Side-chain swaps in a minibinder against an Hpt domain-containing protein

The starting design is a 79-residue minibinder that sits with helices 1 and 4 against an Hpt domain-containing protein from Micrococcaceae. Nothing here is measured in a lab: structures and outcomes are all computed predictions.

Target: MPEWGPARLEPAKIRRLAEDIENPTAALNFLGDFLSMLPGRITRILDTLAERDAKRAMDATLSLKITSAMTGAVEAESYCRRIESLIRCGAFEEATETAQVLHGIVTTLMVAGPSLLLDARSDLQGFEAQPSRQEPAV

Starting binder: MDIKELYEYFIRIFKDLFDDDGADEILDEIYEKSKSPEELLEGFKKLLKKFGKKNEKNEVIAAALSNYLDDLAKEEFLR

A model of the two together, with the target as the first chain:
Amino acid sequence: MPEWGPARLEPAKIRRLAEDIENPTAALNFLGDFLSMLPGRITRILDTLAERDAKRAMDATLSLKITSAMTGAVEAESYCRRIESLIRCGAFEEATETAQVLHGIVTTLMVAGPSLLLDARSDLQGFEAQPSRQEPAV
Amino acid sequence: MDIKELYEYFIRIFKDLFDDDGADEILDEIYEKSKSPEELLEGFKKLLKKFGKKNEKNEVIAAALSNYLDDLAKEEFLR
């Protein structure tokens, strides 16, 4: 599959993770954890920007940016980069406006979560090698 | 990105992702001993490998973050 779910999550990051640790189930759980944390992470970004607390806003933004990069949520990652730059410039109004767009992107991911996880499971099961099951050693 | 920025990025996400309180001295040592972003990344990856051996959850997080660091390094050299 070129993408997972109606929300555009790029599969390459989770596929690579599953391969690297030889554990598709653990990679799926990591994706599920990312999705479950989205509400708290976007709320923290919005709240810290409203407080104009540059340090806490940067921490919250980097938390979402890096975990989005690790899971293939490339649009969320891209918006976090924009917010990060705006915080560094002290442009909190623009950062908040950008974070409101990001909130919509994150909401799309959260709503699509069950479909994303079903697609990911199907993909990783098709990728998973099962030599002992496909060709019993005896 | 310079050594300080890379260190600050890693510290923030490391403490967000790992439920472990014993890394501050090791992280400080890695930062003090590194003379380039490449050396710092190598130190981080060694730390992540060590933490990944503690349990399955740490293994997944360590691998994901290590992959992120590899991708970050490629972006720095290509840009």

Helix 1 lies along the target's Asp59, Leu62, Ser63 and Ile66. Helix 4 covers a hydrophobic patch formed by the target's Leu17, Ile21, Ala26, Phe30 and Met70, edged by its charged Lys13, Arg16 and Asp20. Swaps are always in the binder, and each variant is compared with the parent, the best design so far.

1. F10L and I11V in helix 1 and S66I in helix 4 replace residues without steady target contact. Carrying them, the binder is predicted to bind more strongly, and this variant becomes the parent. The new side chains also stay off the target, while binder Asp16 trades a salt bridge with target Arg41 for packing on target Ser63. The contacts leave the gain unexplained.

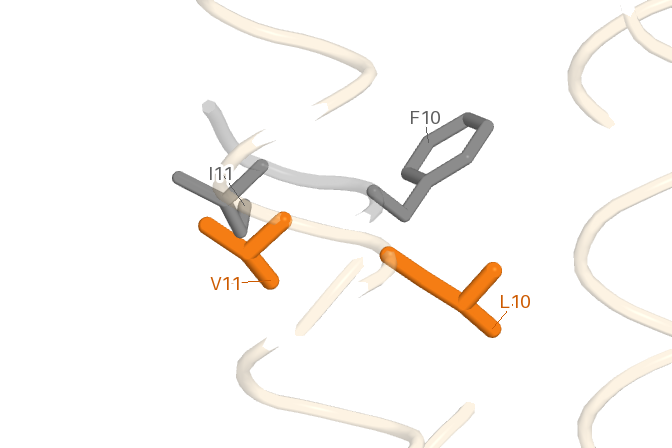
F10L and I11V, with old side chains gray and new ones orange; target residues, blue in close-ups, are too distant to draw. Throughout, dashed lines are the polar contacts of just the one model drawn; the text counts only contacts that most of the models share.

2. E56K, E59N and A64E alter helix 4, where Glu56 touches the target's Asn23 and Ala26, Glu59 its Ile21, and Ala64 its Leu17, Phe30 and Met70. Predicted affinity sinks far below the parent's. No reliable binding arrangement emerges. Forcing glutamate into the hydrophobic site at 64 is a plausible cause.

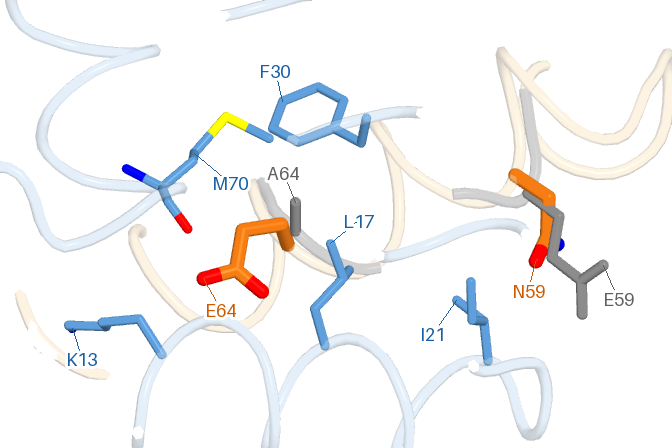
A64E and E59N with target Lys13, Leu17, Ile21, Phe30 and Met70.

3. R12K, E56I and I61K come next. Arg12 engages the target's Met58 backbone, Asp59 and Leu62; Glu56 meets its Asn23 and Ala26, and Ile61 its Phe30. Predicted binding is essentially unaltered, so the parent stays. Lys12 keeps the salt bridge and Leu62 packing, Ile56 keeps only Ala26, and Lys61 grazes Phe30. The two lost hydrogen bonds seem dispensable.

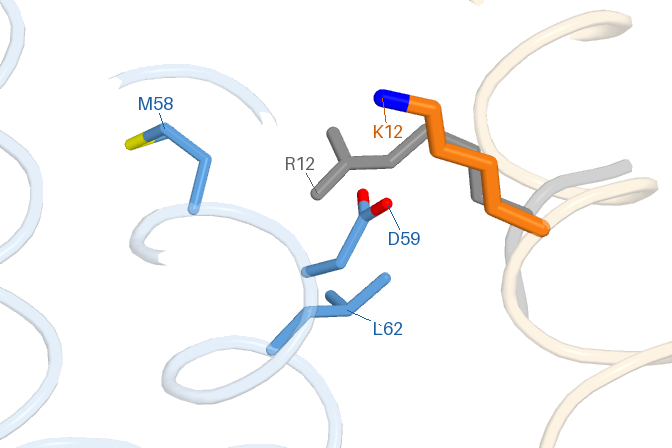
R12K with target Met58, Asp59 and Leu62.

4. R12K returns with L17I and D71E. Leu17 rests on target Met70, and Asp71 pairs with target Lys13. The modelled interaction is weaker than the parent's. Ile17 adds target Ile66, but Lys12 keeps only its salt bridge and Glu71 loses steady contact. Since R12K was tolerated before, branching at 17 or the longer acid at 71 may be responsible.

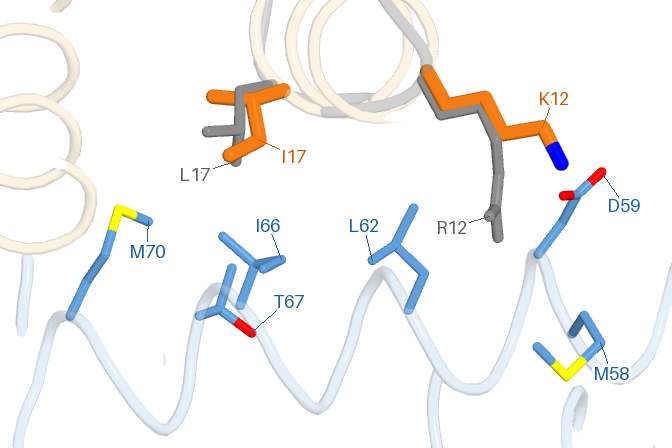
R12K and L17I with target Met58, Asp59, Leu62, Ile66, Thr67 and Met70.

5. D16Q, V60I and E76Y change Asp16, hydrogen-bonded to target Ser63; Val60, against target Leu17, Ile21, Ala26 and Phe30; and Glu76, off the interface. Predicted binding appears unaffected, and the parent stands. Gln16 moves onto target Asp59 and Leu62, while Ile60 retains Ala26 and Phe30. Staying hydrophobic at 60 may be enough.

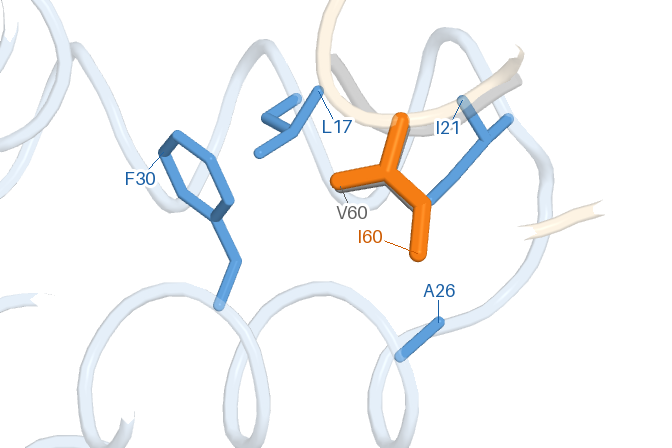
V60I with target Leu17, Ile21, Ala26 and Phe30.

6. Y9E, D16Y and L65I replace Tyr9, which lies on the target's Leu62 and hydrogen-bonds to its Lys65; Asp16, at its Ser63; and Leu65, which brushes its Met70. Bottom line: much poorer predicted binding. Yet Glu9 keeps Leu62 and pairs with Lys65, and Tyr16 hydrogen-bonds to target Arg41. These contacts do not explain the drop, though losing the ring at 9 might.

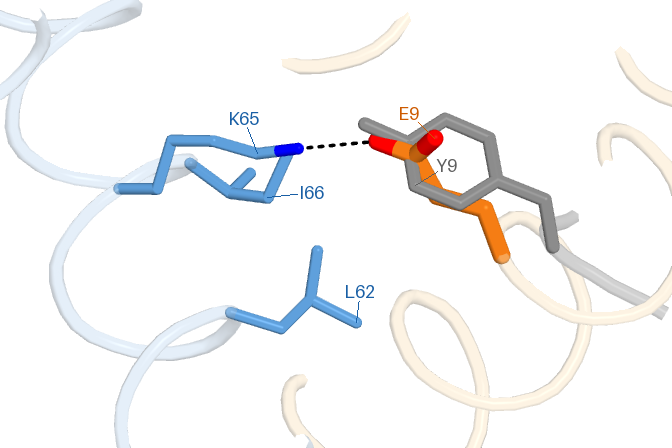
Y9E with target Leu62, Lys65 and Ile66.

7. D20N and G22N alter loop residues off the interface, and N67L replaces an asparagine that meets target Arg16 and hydrogen-bonds to target Asp20. The binder is predicted to be about the same in strength, so the parent is kept. Leu67 lies against target Arg16 and Leu17, perhaps making up for the hydrogen bond with nonpolar packing.

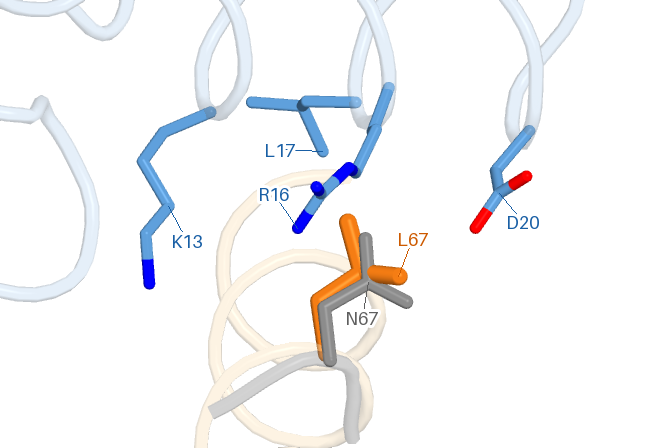
N67L with target Lys13, Arg16, Leu17 and Asp20.

8. I13D, L65F and Y68T affect Ile13, on the target's Leu62 and Ile66; Leu65, near its Met70; and Tyr68, on its Ile66 and Ala69. Computed affinity falls far below the parent's. Asp13 loses Leu62, and Thr68 only skims Ala69 and Met70. Phe65 reaches Ile66 and Met70, apparently too little to offset a charge on this nonpolar surface and the missing tyrosine.

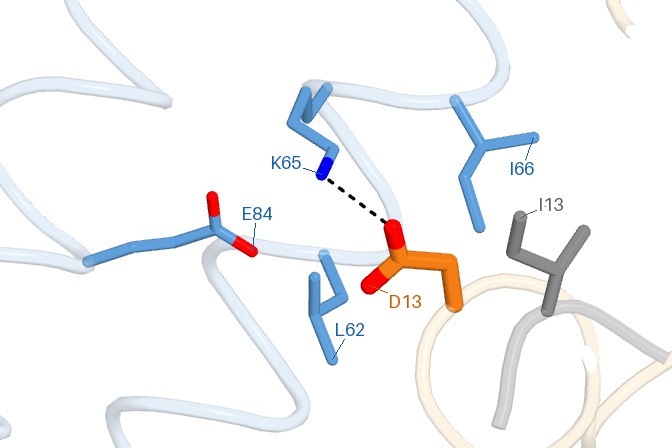
I13D with target Leu62, Lys65, Ile66 and Glu84, the old binder laid onto the new pose.

9. I13H, N67L and D71T replace the residues meeting target Leu62 and Ile66, Arg16 and Asp20, and Lys13, respectively. Predicted binding is reduced. The binder shifts, His13 trades its packing for a hydrogen bond to target Asp59, and Thr71 cannot form the salt bridge. N67L was tolerated earlier, so the other swaps are likelier causes.

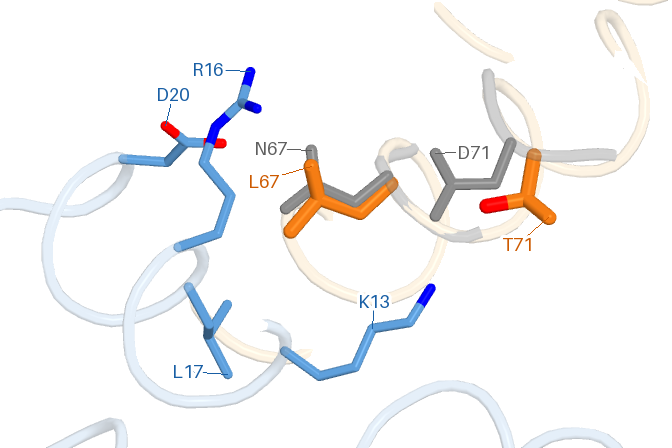
N67L and D71T with target Lys13, Arg16, Leu17 and Asp20.

10. R12T, I13V and A64V change the arginine paired with target Asp59, the isoleucine on target Leu62 and Ile66, and the alanine against target Phe30. The computed interaction is far weaker than the parent's. Thr12 loses the salt bridge, and both shortened residues leave Leu62. Val64 keeps alanine's partners, but its bulk may lift helix 4, since binder Glu56 and Val60 both lose target Ala26.

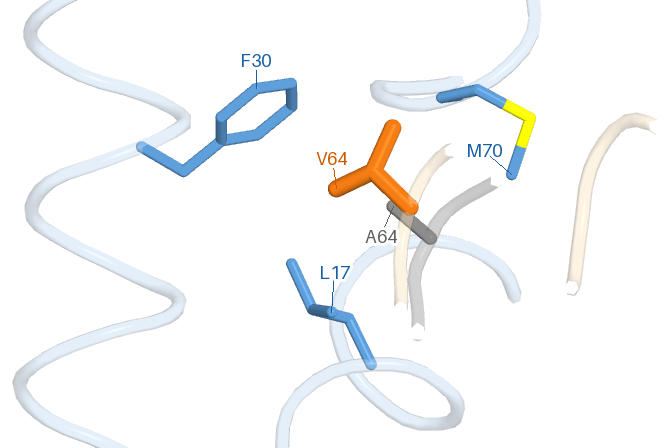
A64V with target Leu17, Phe30 and Met70.

11. E59A, V60E and A64E alter Glu59, on target Ile21, and the valine and alanine covering target Leu17 and Phe30. Predicted binding appears greatly diminished. The binder finds no dependable placement, probably because two carboxylates would have to shed water against a hydrophobic patch.

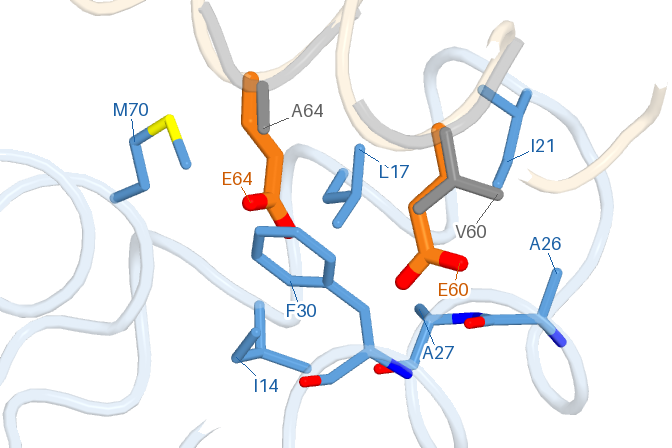
V60E and A64E laid onto the parent's pose, with target Leu17, Ile21, Ala26, Phe30 and Met70 among the residues drawn.

12. Y9K, I13L and E59Q replace Tyr9, at the target's Leu62 and Lys65; Ile13, at its Leu62 and Ile66; and Glu59, at its Ile21. The result is much poorer predicted binding. Leu13 and Gln59 keep their partners, while Lys9 leaves Leu62 and may repel Lys65. Both charges at 9 have now accompanied large losses, suggesting that the ring itself matters.

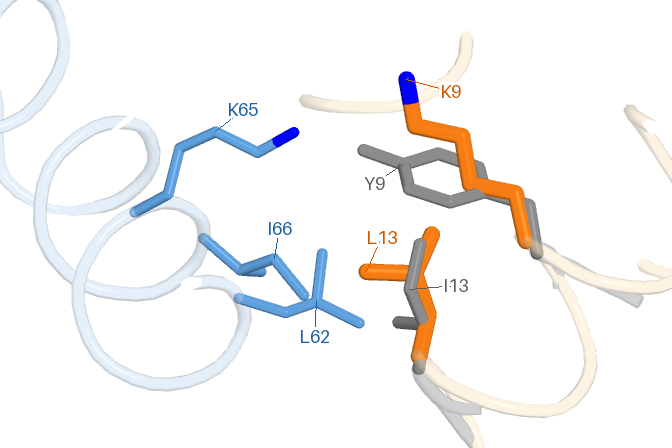
Y9K and I13L with target Leu62, Lys65 and Ile66.

13. R12E, E56D and E76L change Arg12, paired with target Asp59; Glu56, hydrogen-bonded to target Asn23; and the noncontacting Glu76. This is predicted to be a weaker binder than the parent. Asp56 hardly reaches Asn23, and Glu12 faces Asp59 with like charge. That repulsion is the likelier cause, as isoleucine was tolerated at 56.

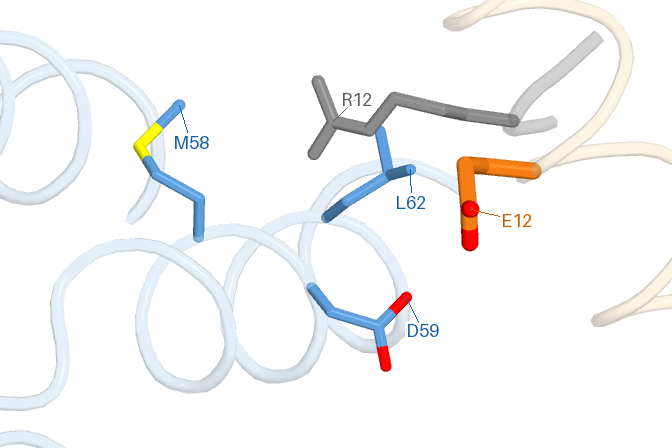
R12E with target Met58, Asp59 and Leu62.

14. D16L, E59Y and Y68K replace the residues on target Ser63, Ile21, and Ile66 and Ala69, respectively. Expected affinity sinks below the parent's. Leu16 settles on target Asp59 and Leu62, and Tyr59 keeps Ile21. Lys68 leaves Ile66 and approaches target Lys13, where repulsion may outweigh new salt bridges from binder Glu75 and Glu76.

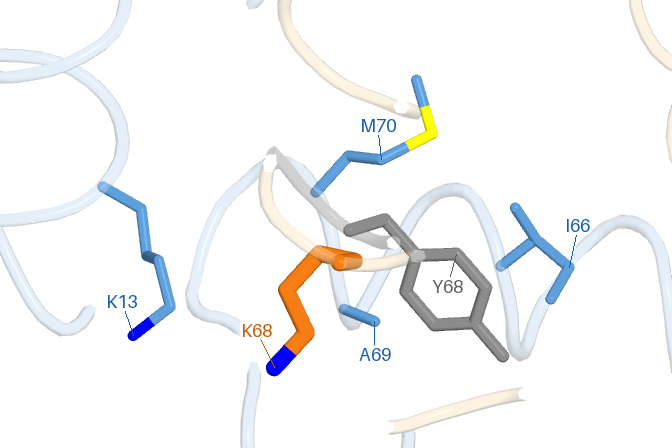
Y68K with target Lys13, Ile66, Ala69 and Met70.

15. I61Y, N67F and Y68W enlarge the residues at target Phe30, Arg16 and Asp20, and Ile66 and Ala69, respectively. Predicted binding is reduced. Tyr61 adds a hydrogen bond to target Asp33, Phe67 replaces a hydrogen bond with broader packing, and Trp68 loses Ala69. Three large rings may fit poorly together, though the contacts show no clear cause.

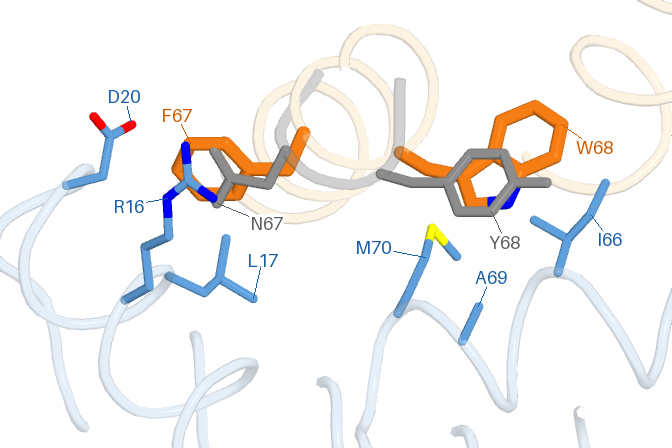
N67F and Y68W with target Arg16, Leu17, Asp20, Ile66, Ala69 and Met70.

16. D16L, E59D and Y68D revisit the positions at target Ser63, Ile21, and Ile66 and Ala69. The modelled interaction about matches that of the parent, which remains. Asp68 keeps Ala69 and takes over the salt bridge to target Lys13 from binder Asp71. The contrast with variant 14 suggests that an acid suits 68 better than a base, although position 59 also differs.

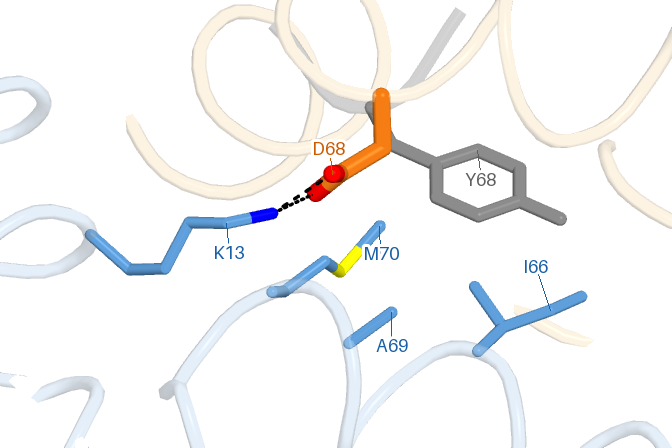
Y68D with target Lys13, Ile66, Ala69 and Met70.

17. D16N, V60A and N67K change Asp16, at target Ser63; Val60, on the hydrophobic patch; and Asn67, at target Arg16 and Asp20. Predicted binding appears diminished. Asn16 keeps Ser63 and adds target Asp59, but Ala60 reaches only target Phe30, and Lys67 sits near the like-charged Arg16. Lost packing and repulsion could both contribute.

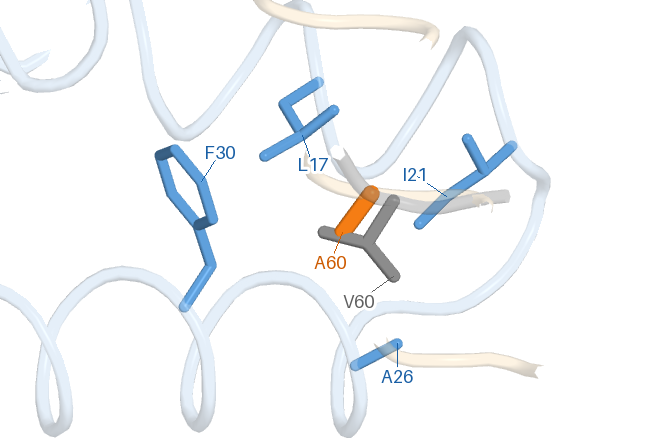
V60A with target Leu17, Ile21, Ala26 and Phe30.

18. L17Q, I61T and L78G replace Leu17, on target Met70; Ile61, on target Phe30; and Leu78, a loop residue off the interface. Bottom line: improved predicted binding, and this variant becomes the parent. Gln17 lightly touches target Arg41, Ile66, Thr67 and Met70, while Thr61 skims Phe30 and Met70. Polar groups may suit these margins, but such faint contacts do not explain the gain.

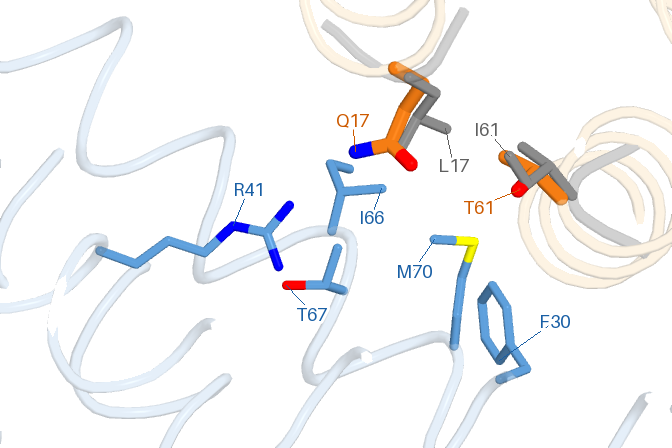
L17Q and I61T with target Phe30, Arg41, Ile66, Thr67 and Met70.

Variant 18 is the best design overall, carrying F10L, I11V, L17Q, I61T, S66I and L78G. It is predicted to bind far better than the start, with a confidently modelled interface.

Final binder: MDIKELYEYLVRIFKDQFDDDGADEILDEIYEKSKSPEELLEGFKKLLKKFGKKNEKNEVTAAALINYLDDLAKEEFGR

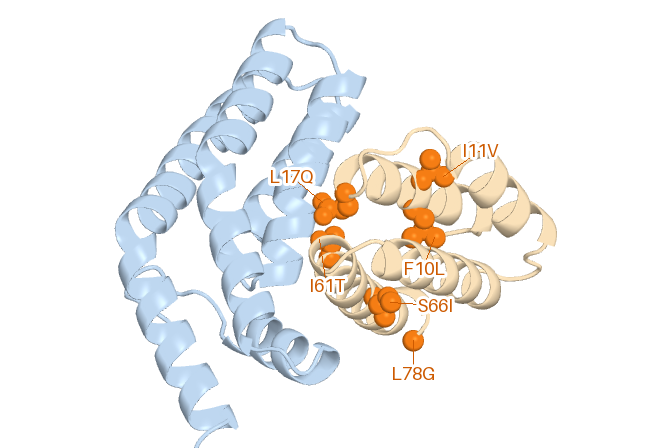
The final complex, target pale blue and binder pale orange, with side chains that differ from the start as orange spheres.

Because swaps came in groups, preferences at single positions are inferences. On helix 1, the predictions favor Tyr9 and Ile13 over the target's Leu62, with a positive residue at 12 facing its Asp59. On helix 4, they favor valine or isoleucine at 60 and a small alanine at 64 against the target's Leu17 and Phe30. They also favor tyrosine at 68, where aspartate is tolerated, and a short acid at 71 near the target's Lys13 and Arg16. Binder positions 16, 56 and 59 look more permissive, 17 and 61 accept polar residues, and 67 takes asparagine or leucine.

The predictions disfavor charge at binder positions 9, 13, 60 and 64, like charges facing the target's Asp59, Lys13 or Arg16, and added bulk at 64. Extra contacts alone do not reliably improve predicted binding.